Variants of a minibinder against a Bacillota DUF3841 domain-containing protein

The starting design was a four-helix, 75-residue minibinder set against a DUF3841 domain-containing protein from Bacillota. All structures, and all verdicts on whether binding rose, fell or held, were computed rather than measured.

Target sequence: MAKYQMKYSFEWGSGVCLWSTNEAAEIKFRDVVDERQLPISHKLKDLLWYLVAYYDTMLDMDNAPAISPWWTGEDELMFNKKQKFAYAQLCQELGKEYEIIYAAENCI

Starting binder: RARAYQRYIKRLIRESAPLFPPSWEEDEALSGEQRRRLAEVLPILIPFKNFMVAANRAAGGGEPGYWRRAAEAAR

Computed backbone of the complex, before any changes:
């Protein structure tokens, strides 16, 4: 049984992609998880940072909550490929102490 | 305007995609040049994240998921 449980999901303007979902995680990491506090590689931290920024470019800030006209099907494919990779790496690097619930499928 | 900033960041994100896994490029490890490029790109993304977080707070009073809920309501 994992000690910490978190949801992997993207939201515009959140600054994160991990959210605590059990009491142990909430106590240690708070509700909104700062990936810098996780025992993961710098390469994975960089990727998560990049993905959060990428996701935020989808929102048309001048016409929120509309999807920006510069967000294309190519972006959907590229973002999803990279976020799925990041999820697999999160599970691998965090190990048995963490359960990462995949919720990013519905973000696009 | 915010749109111009977002478009600039979007272009940067697409151009730097090979620096982040999985890459469209062959090598699993980054070259020295690619690592230097990564070091140039990441600091530019920080102010953008902070900008989006601040904008979200202004729009929704700091509540997570405000824009997602607004988009769902507009459907």
């Amino acid at each position: 049984m994992a000690k910490y449980q978190m949801k992997y999901s993207f939201e515009w303007g959140s600054g994160v992609c991990l959210w605590s979902t059990n009491e142990a995680a909430e106590i240690k990491f708070r509700d909104v998880v700062d990936e810098r506090q996780l025992p993961i590689s710098h390469k994975l931290k960089d990727l998560l940072w990049y993905l959060v920024a990428y996701y935020d470019t989808m929102l048309d800030m001048d016409n929120a909550p509309a999807i920006s006209p510069w967000w294309t099907g190519e972006d959907e494919l590229m973002f999803n490929k990279k976020q799925k990779f990041a999820y697999a790496q999160l599970c691998q690097e965090l190990g048995k102490e963490y359960e990462i619930i995949y919720a990013a499928e519905n973000c696009i | 305007r915010a749109r111009a900033y977002q478009r600039y960041i979007k272009r940067l994100i697409r151009e730097s995609a090979p620096l982040f896994p999985p890459s469209w490029e062959e090598d699993e490890a980054l070259s020295g040049e690619q690592r230097r490029r990564l070091a140039e790109v990441l600091p530019i993304l920080i102010p953008f994240k902070n900008f989006m977080v601040a904008a979200n707070r202004a729009a929704g009073g700091g509540e997570p998921g405000y824009w997602r809920r607004a988009a769902e309501a507009a459907r």

Binder helices 1 and 3 lay along the target helix running from D46 to T57, with helix 1 also reaching target W70, E74 and D75. The binder loop carrying F20 sat by target L47 and K82, and helix 4 met the target loops around W12 and P65. Each mutant was made from, and compared with, the best design so far, called the incumbent.

1. Q6V+L45R replaced a glutamine hydrogen-bonded to the backbone of target D56, L59 and M61, and a leucine resting on target Y50 and A53. The mutant scored far below the incumbent. V6 made no lasting contact, while R45 turned to target D46 and W49. Losing the backbone bonds and the nonpolar cover on Y50 may both have hurt.

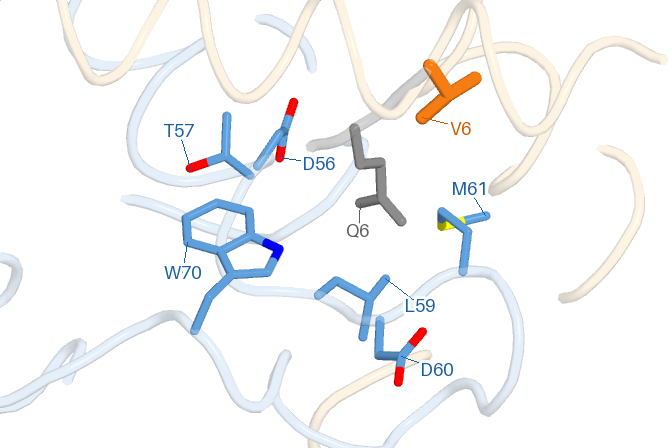
Q6V beside target D56, L59, M61 and W70, with the old side chain gray, the new one orange and target residues blue. Only one of the repeated predictions is pictured each time, with dashes for its possible hydrogen bonds; the text follows the consensus of the predictions, so the two can differ.

2. K49R changed a helix 3 lysine that lay against target G15, W49 and V52. It was predicted to be harmless, and the incumbent stayed. Arginine bonded to the backbone of target G15 and formed a salt bridge with E35, but these gains perhaps only repaid the cost of taking charged groups out of water.

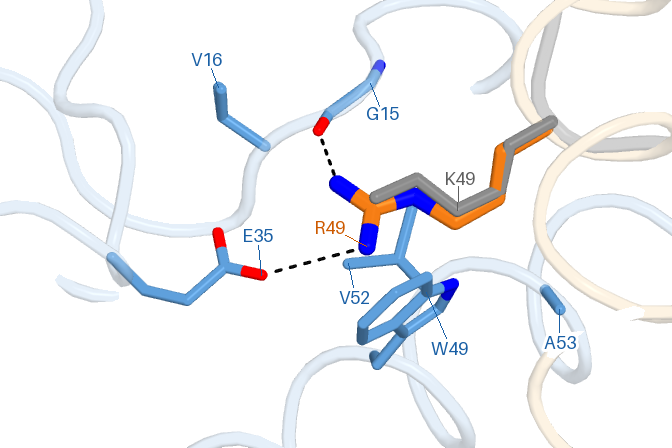
K49R among target G15, E35, W49 and V52.

3. E28D+F48I shortened a glutamate that grazed target K43 and removed a ring spanning target A53, D56 and T57. The modelled interface deteriorated sharply. D28 had no stable partner, I48 reached only A53, and binder R3 lost its salt bridge to target D60. The missing ring was the likelier cause, though it was not tested alone here.

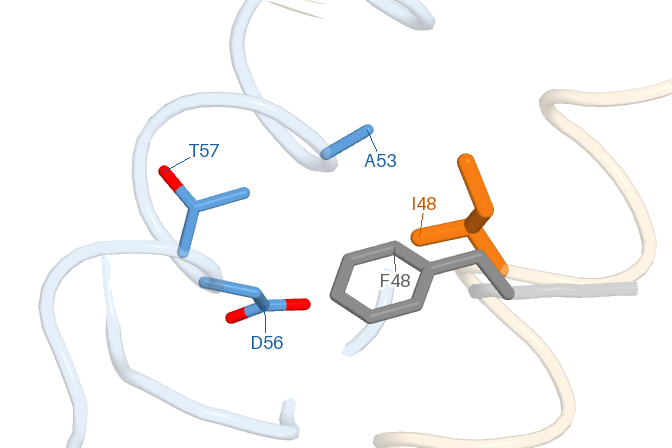
F48I facing target A53, D56 and T57.

4. K49H+M52K altered the lysine over target G15, W49 and V52, and a methionine against target D56 and M61. The pair was predicted to be harmful. H49 retained only W49. K52 bonded to the backbone of target D56 and L59 while binder Q6 lost those same bonds, which suggested competition for the carbonyls.

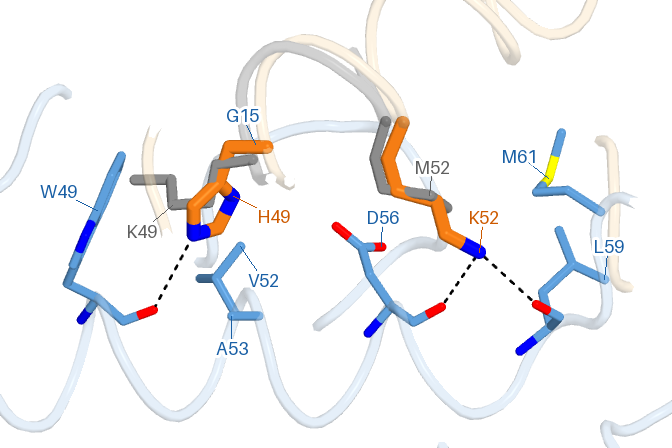
M52K and K49H with target W49, V52, D56, L59 and M61.

5. A70F enlarged a helix 4 alanine touching target P65. The mutant scored level with the incumbent and was not kept. Phenylalanine still met only P65, so its extra surface apparently went unused.

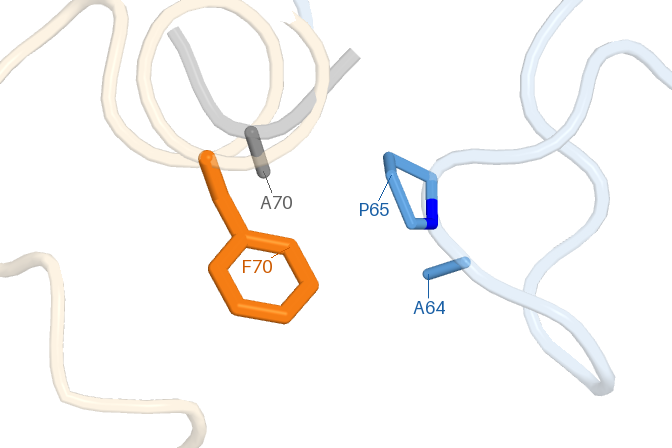
A70F next to target A64 and P65.

6. L42P+A71V changed a helix 3 leucine against target D46 and a helix 4 alanine against target P65. This mutant scored below the incumbent. Both contacts survived and V71 added target W12, so the contacts did not explain the drop. Proline, and to a lesser degree valine, may have destabilized the helices.

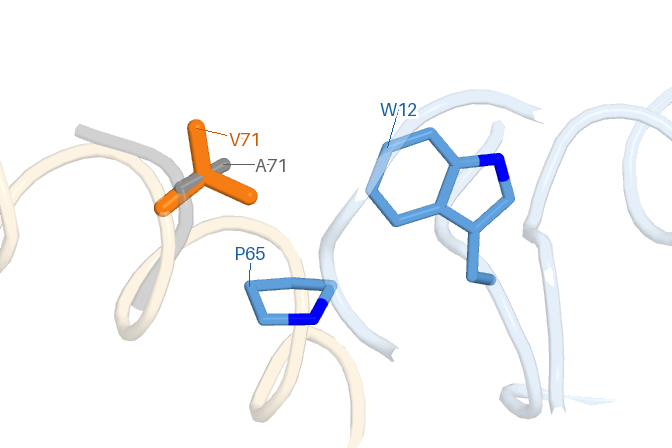
A71V with target W12 and P65.

7. R7D+R68L replaced two arginines, the first lying on target W70 and the second salt-bridged to target E11. The modelled interface deteriorated. D7 fell out of contact, L68 touched E11 without a charge to pair, and binder R3 let go of target D60, D62 and W70. Removing positive charge probably suited this acidic surface poorly.

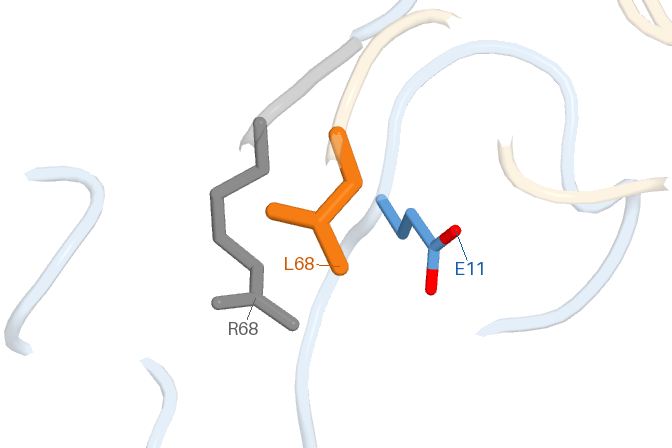
R68L beside target E11.

8. A2I changed a helix 1 alanine that only brushed target M61 and D62. It was predicted to be harmless but was not carried forward. Isoleucine settled against M61, a gain possibly offset by binder Q6 losing its bond to target D56 and binder I9 leaving target T57.

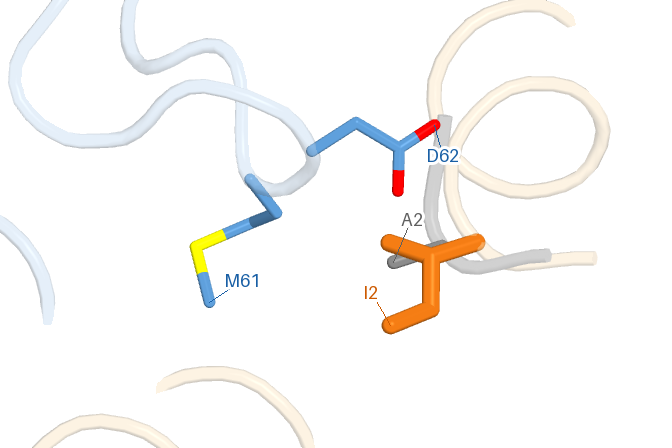
A2I near target M61 and D62.

9. I13L+F48S exchanged an isoleucine nestled among target Y50, A53 and Y54, and the phenylalanine across target A53, D56 and T57. The result scored below the incumbent. Leucine kept all the isoleucine's partners, whereas serine hardly reached A53, pointing to lost coverage at position 48 as the probable cost.

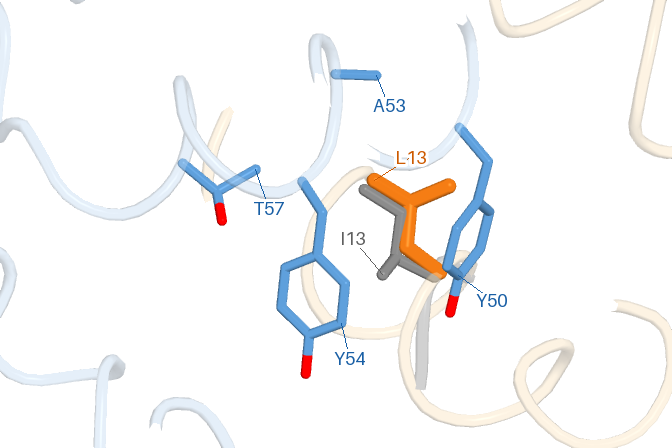
I13L among target Y50, A53, Y54 and T57.

10. R1Y+I46M changed the terminal arginine, in glancing contact with target D62, and a helix 3 isoleucine on target W49. Together they were predicted to be harmful. Y1 still skimmed D62 and M46 still lay on W49, leaving no explanation in the contacts.

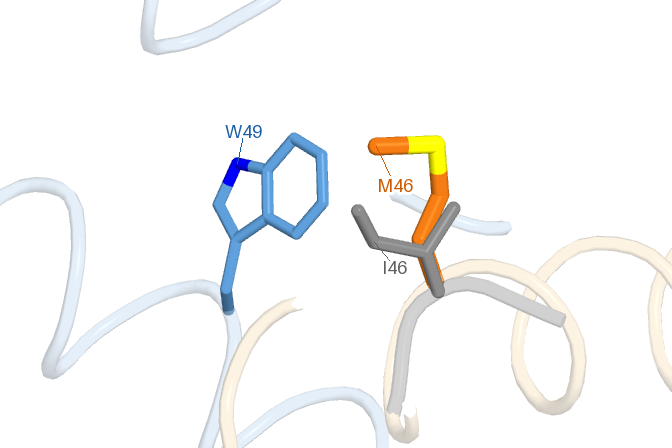
I46M against target W49.

11. I13V+F48H altered the isoleucine by target Y50 and Y54 and the phenylalanine by target D56 and T57, both of which also touched A53. The modelled interface deteriorated severely. V13 traded A53 for T57, and H48 only grazed D56. A shorter side chain beside a more polar ring probably left this stretch of target helix poorly covered.

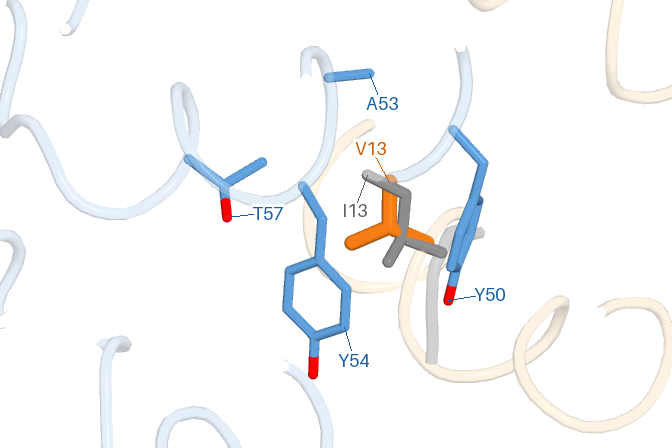
I13V with target Y50, A53, Y54 and T57.

12. F20N+F48I replaced the loop phenylalanine lying on target D46, L47 and Y50, along with the one over target A53, D56 and T57. The mutant scored far below the incumbent. The binder could not be placed reliably, so no new contacts could be read. Two hydrophobic anchors had plausibly gone at once, and the share due to F20N remained unknown.

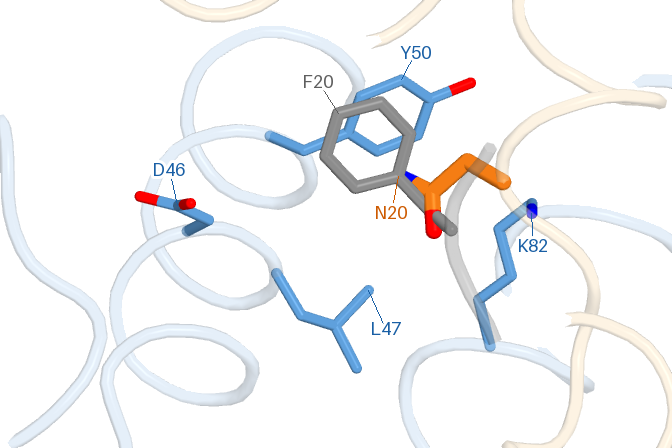
F20N with target D46, L47, Y50 and K82.

13. A2T+K49V changed the alanine at the edge of target M61 and D62, and the lysine on target G15, W49 and V52. The mutant scored above the incumbent and replaced it. T2 touched M61 and bonded to D62 through its own backbone, while V49 sat against target W49, V52 and A53. A compact nonpolar group may suit that hydrophobic patch better than lysine or arginine, but neither mutation was tested alone.

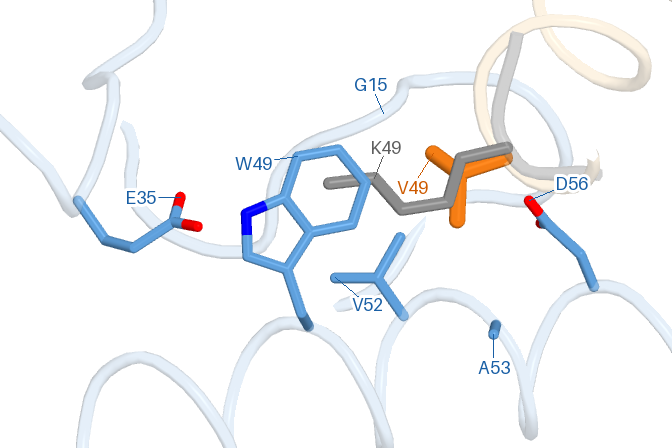
K49V among target G15, W49, V52 and A53.

14. P22V changed a loop proline that touched target K81, K82 and F85 and whose backbone bonded to K82. The modelled interface held about steady, and the incumbent stood. Valine kept K81 and K82 but lost F85 and the bond, while binder W24 reached target Q89, perhaps in compensation.

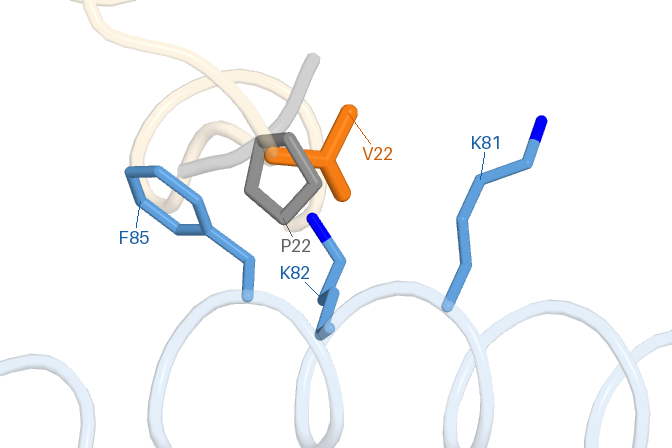
P22V beside target K81, K82 and F85.

15. K10H replaced a helix 1 lysine that lay along target T57 and W70, bonded to the W70 backbone and formed a salt bridge with target D75. It was predicted to be helpful and joined the incumbent. Histidine kept the same neighbours and hydrogen-bonded to D75, giving up the salt bridge and backbone bond. Its rigid ring may fit beside the tryptophan with less loss of freedom than a flexible lysine.

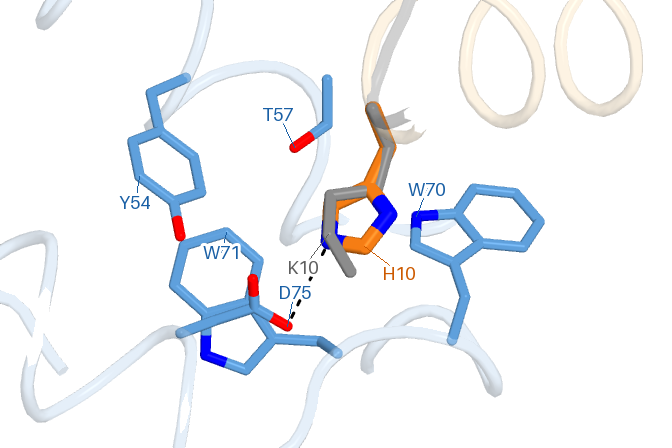
K10H with target T57, W70 and D75.

16. N56D put a charge on a helix 3 asparagine touching target G13 and M61. The mutant scored about even with the incumbent and was set aside. The aspartate kept only G13, but binder Q6 and F51 took up contact with M61, which may have balanced the loss.

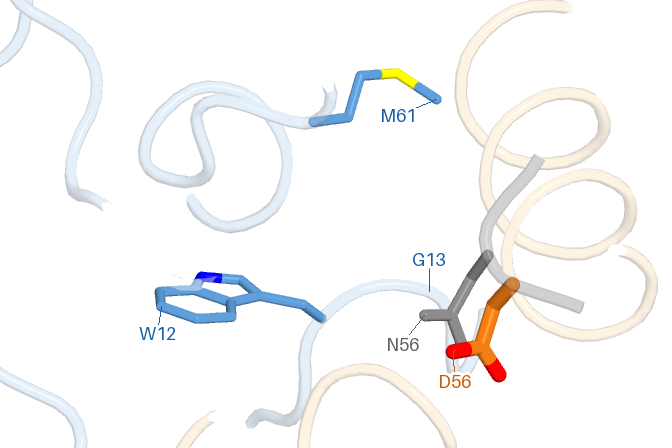
Binder N56D near target W12, G13 and M61.

17. D27E lengthened a helix 2 aspartate that had no regular target partner. The mutation was predicted to be harmless, leaving the incumbent unchanged. Glutamate reached target K43 without forming a salt bridge, a contact probably too peripheral to matter.

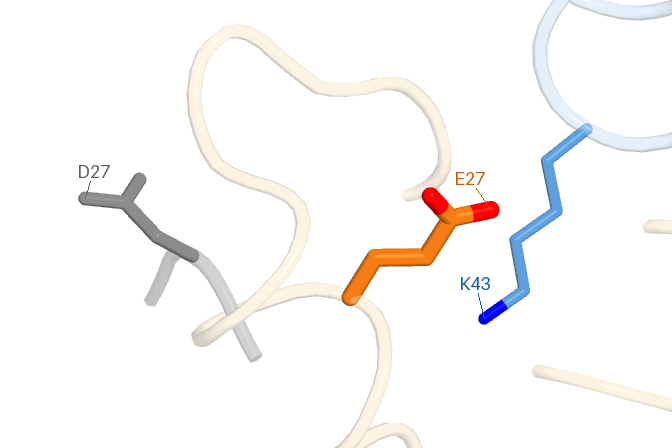
D27E beside target K43, with the old binder laid onto the new pose.

18. L38K changed a helix 3 leucine that made no sustained contact with the target. The modelled interface improved, and this mutant became the incumbent. Lysine only brushed target D46, but binder W24 gained target K43 and L44, and binder R14 regained target M78. The benefit may have been indirect, through attraction to the acidic surface or a small shift in seating.

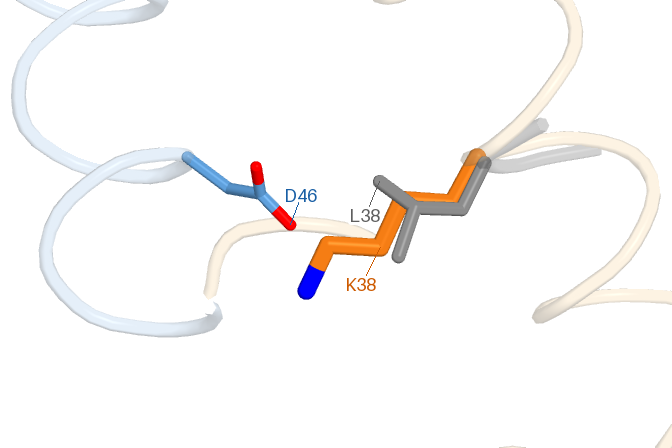
L38K near target D46.

19. F48N put an amide in place of the ring covering target A53, D56 and T57. It scored below the incumbent. Asparagine scarcely met A53, and binder Q6 lost its bond to the target D56 backbone. This single mutation supported the inference from the paired ones, that the site favors a large nonpolar side chain.

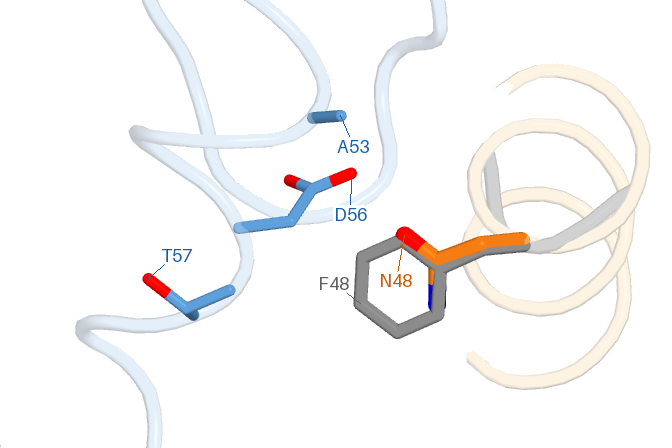
F48N facing target A53, D56 and T57.

The best design overall was mutant 18, which carried A2T+K10H+L38K+K49V. It scored far above the start, and its interface was predicted with confidence.

Final binder: RTRAYQRYIHRLIRESAPLFPPSWEEDEALSGEQRRRKAEVLPILIPFVNFMVAANRAAGGGEPGYWRRAAEAAR

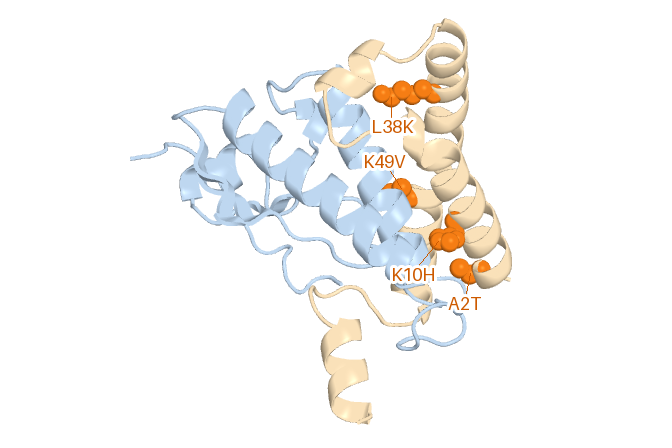
The final complex, with the target pale blue, the binder pale orange and side chains that differ from the start as orange spheres.

The predictions favored hydrophobic cover along the target helix from D46 to T57. The evidence was clearest for binder F48, since every mutant with isoleucine, serine, histidine or asparagine there fell behind. Binder I13, F20, L45, I46 and V49 completed that surface, although support for each came only from paired mutations.

Around this core, the favored design had binder Q6 bonding to the backbone of target D56, L59 and M61, H10 between target W70 and D75, and T2 beside target M61. Binder R3 and R14 paired with target D60 and with E74 and D75, respectively, and lysine was preferred to leucine at peripheral position 38.

The predictions argued against small or polar residues at binder position 48 and, less directly, against proline at 42, a lysine at 52 competing with Q6, and removing the arginines at 7 and 68. The substitutions tried at binder positions 22, 27, 56 and 70 were tolerated without gain, and an added salt bridge at 49 was not enough to raise predicted binding.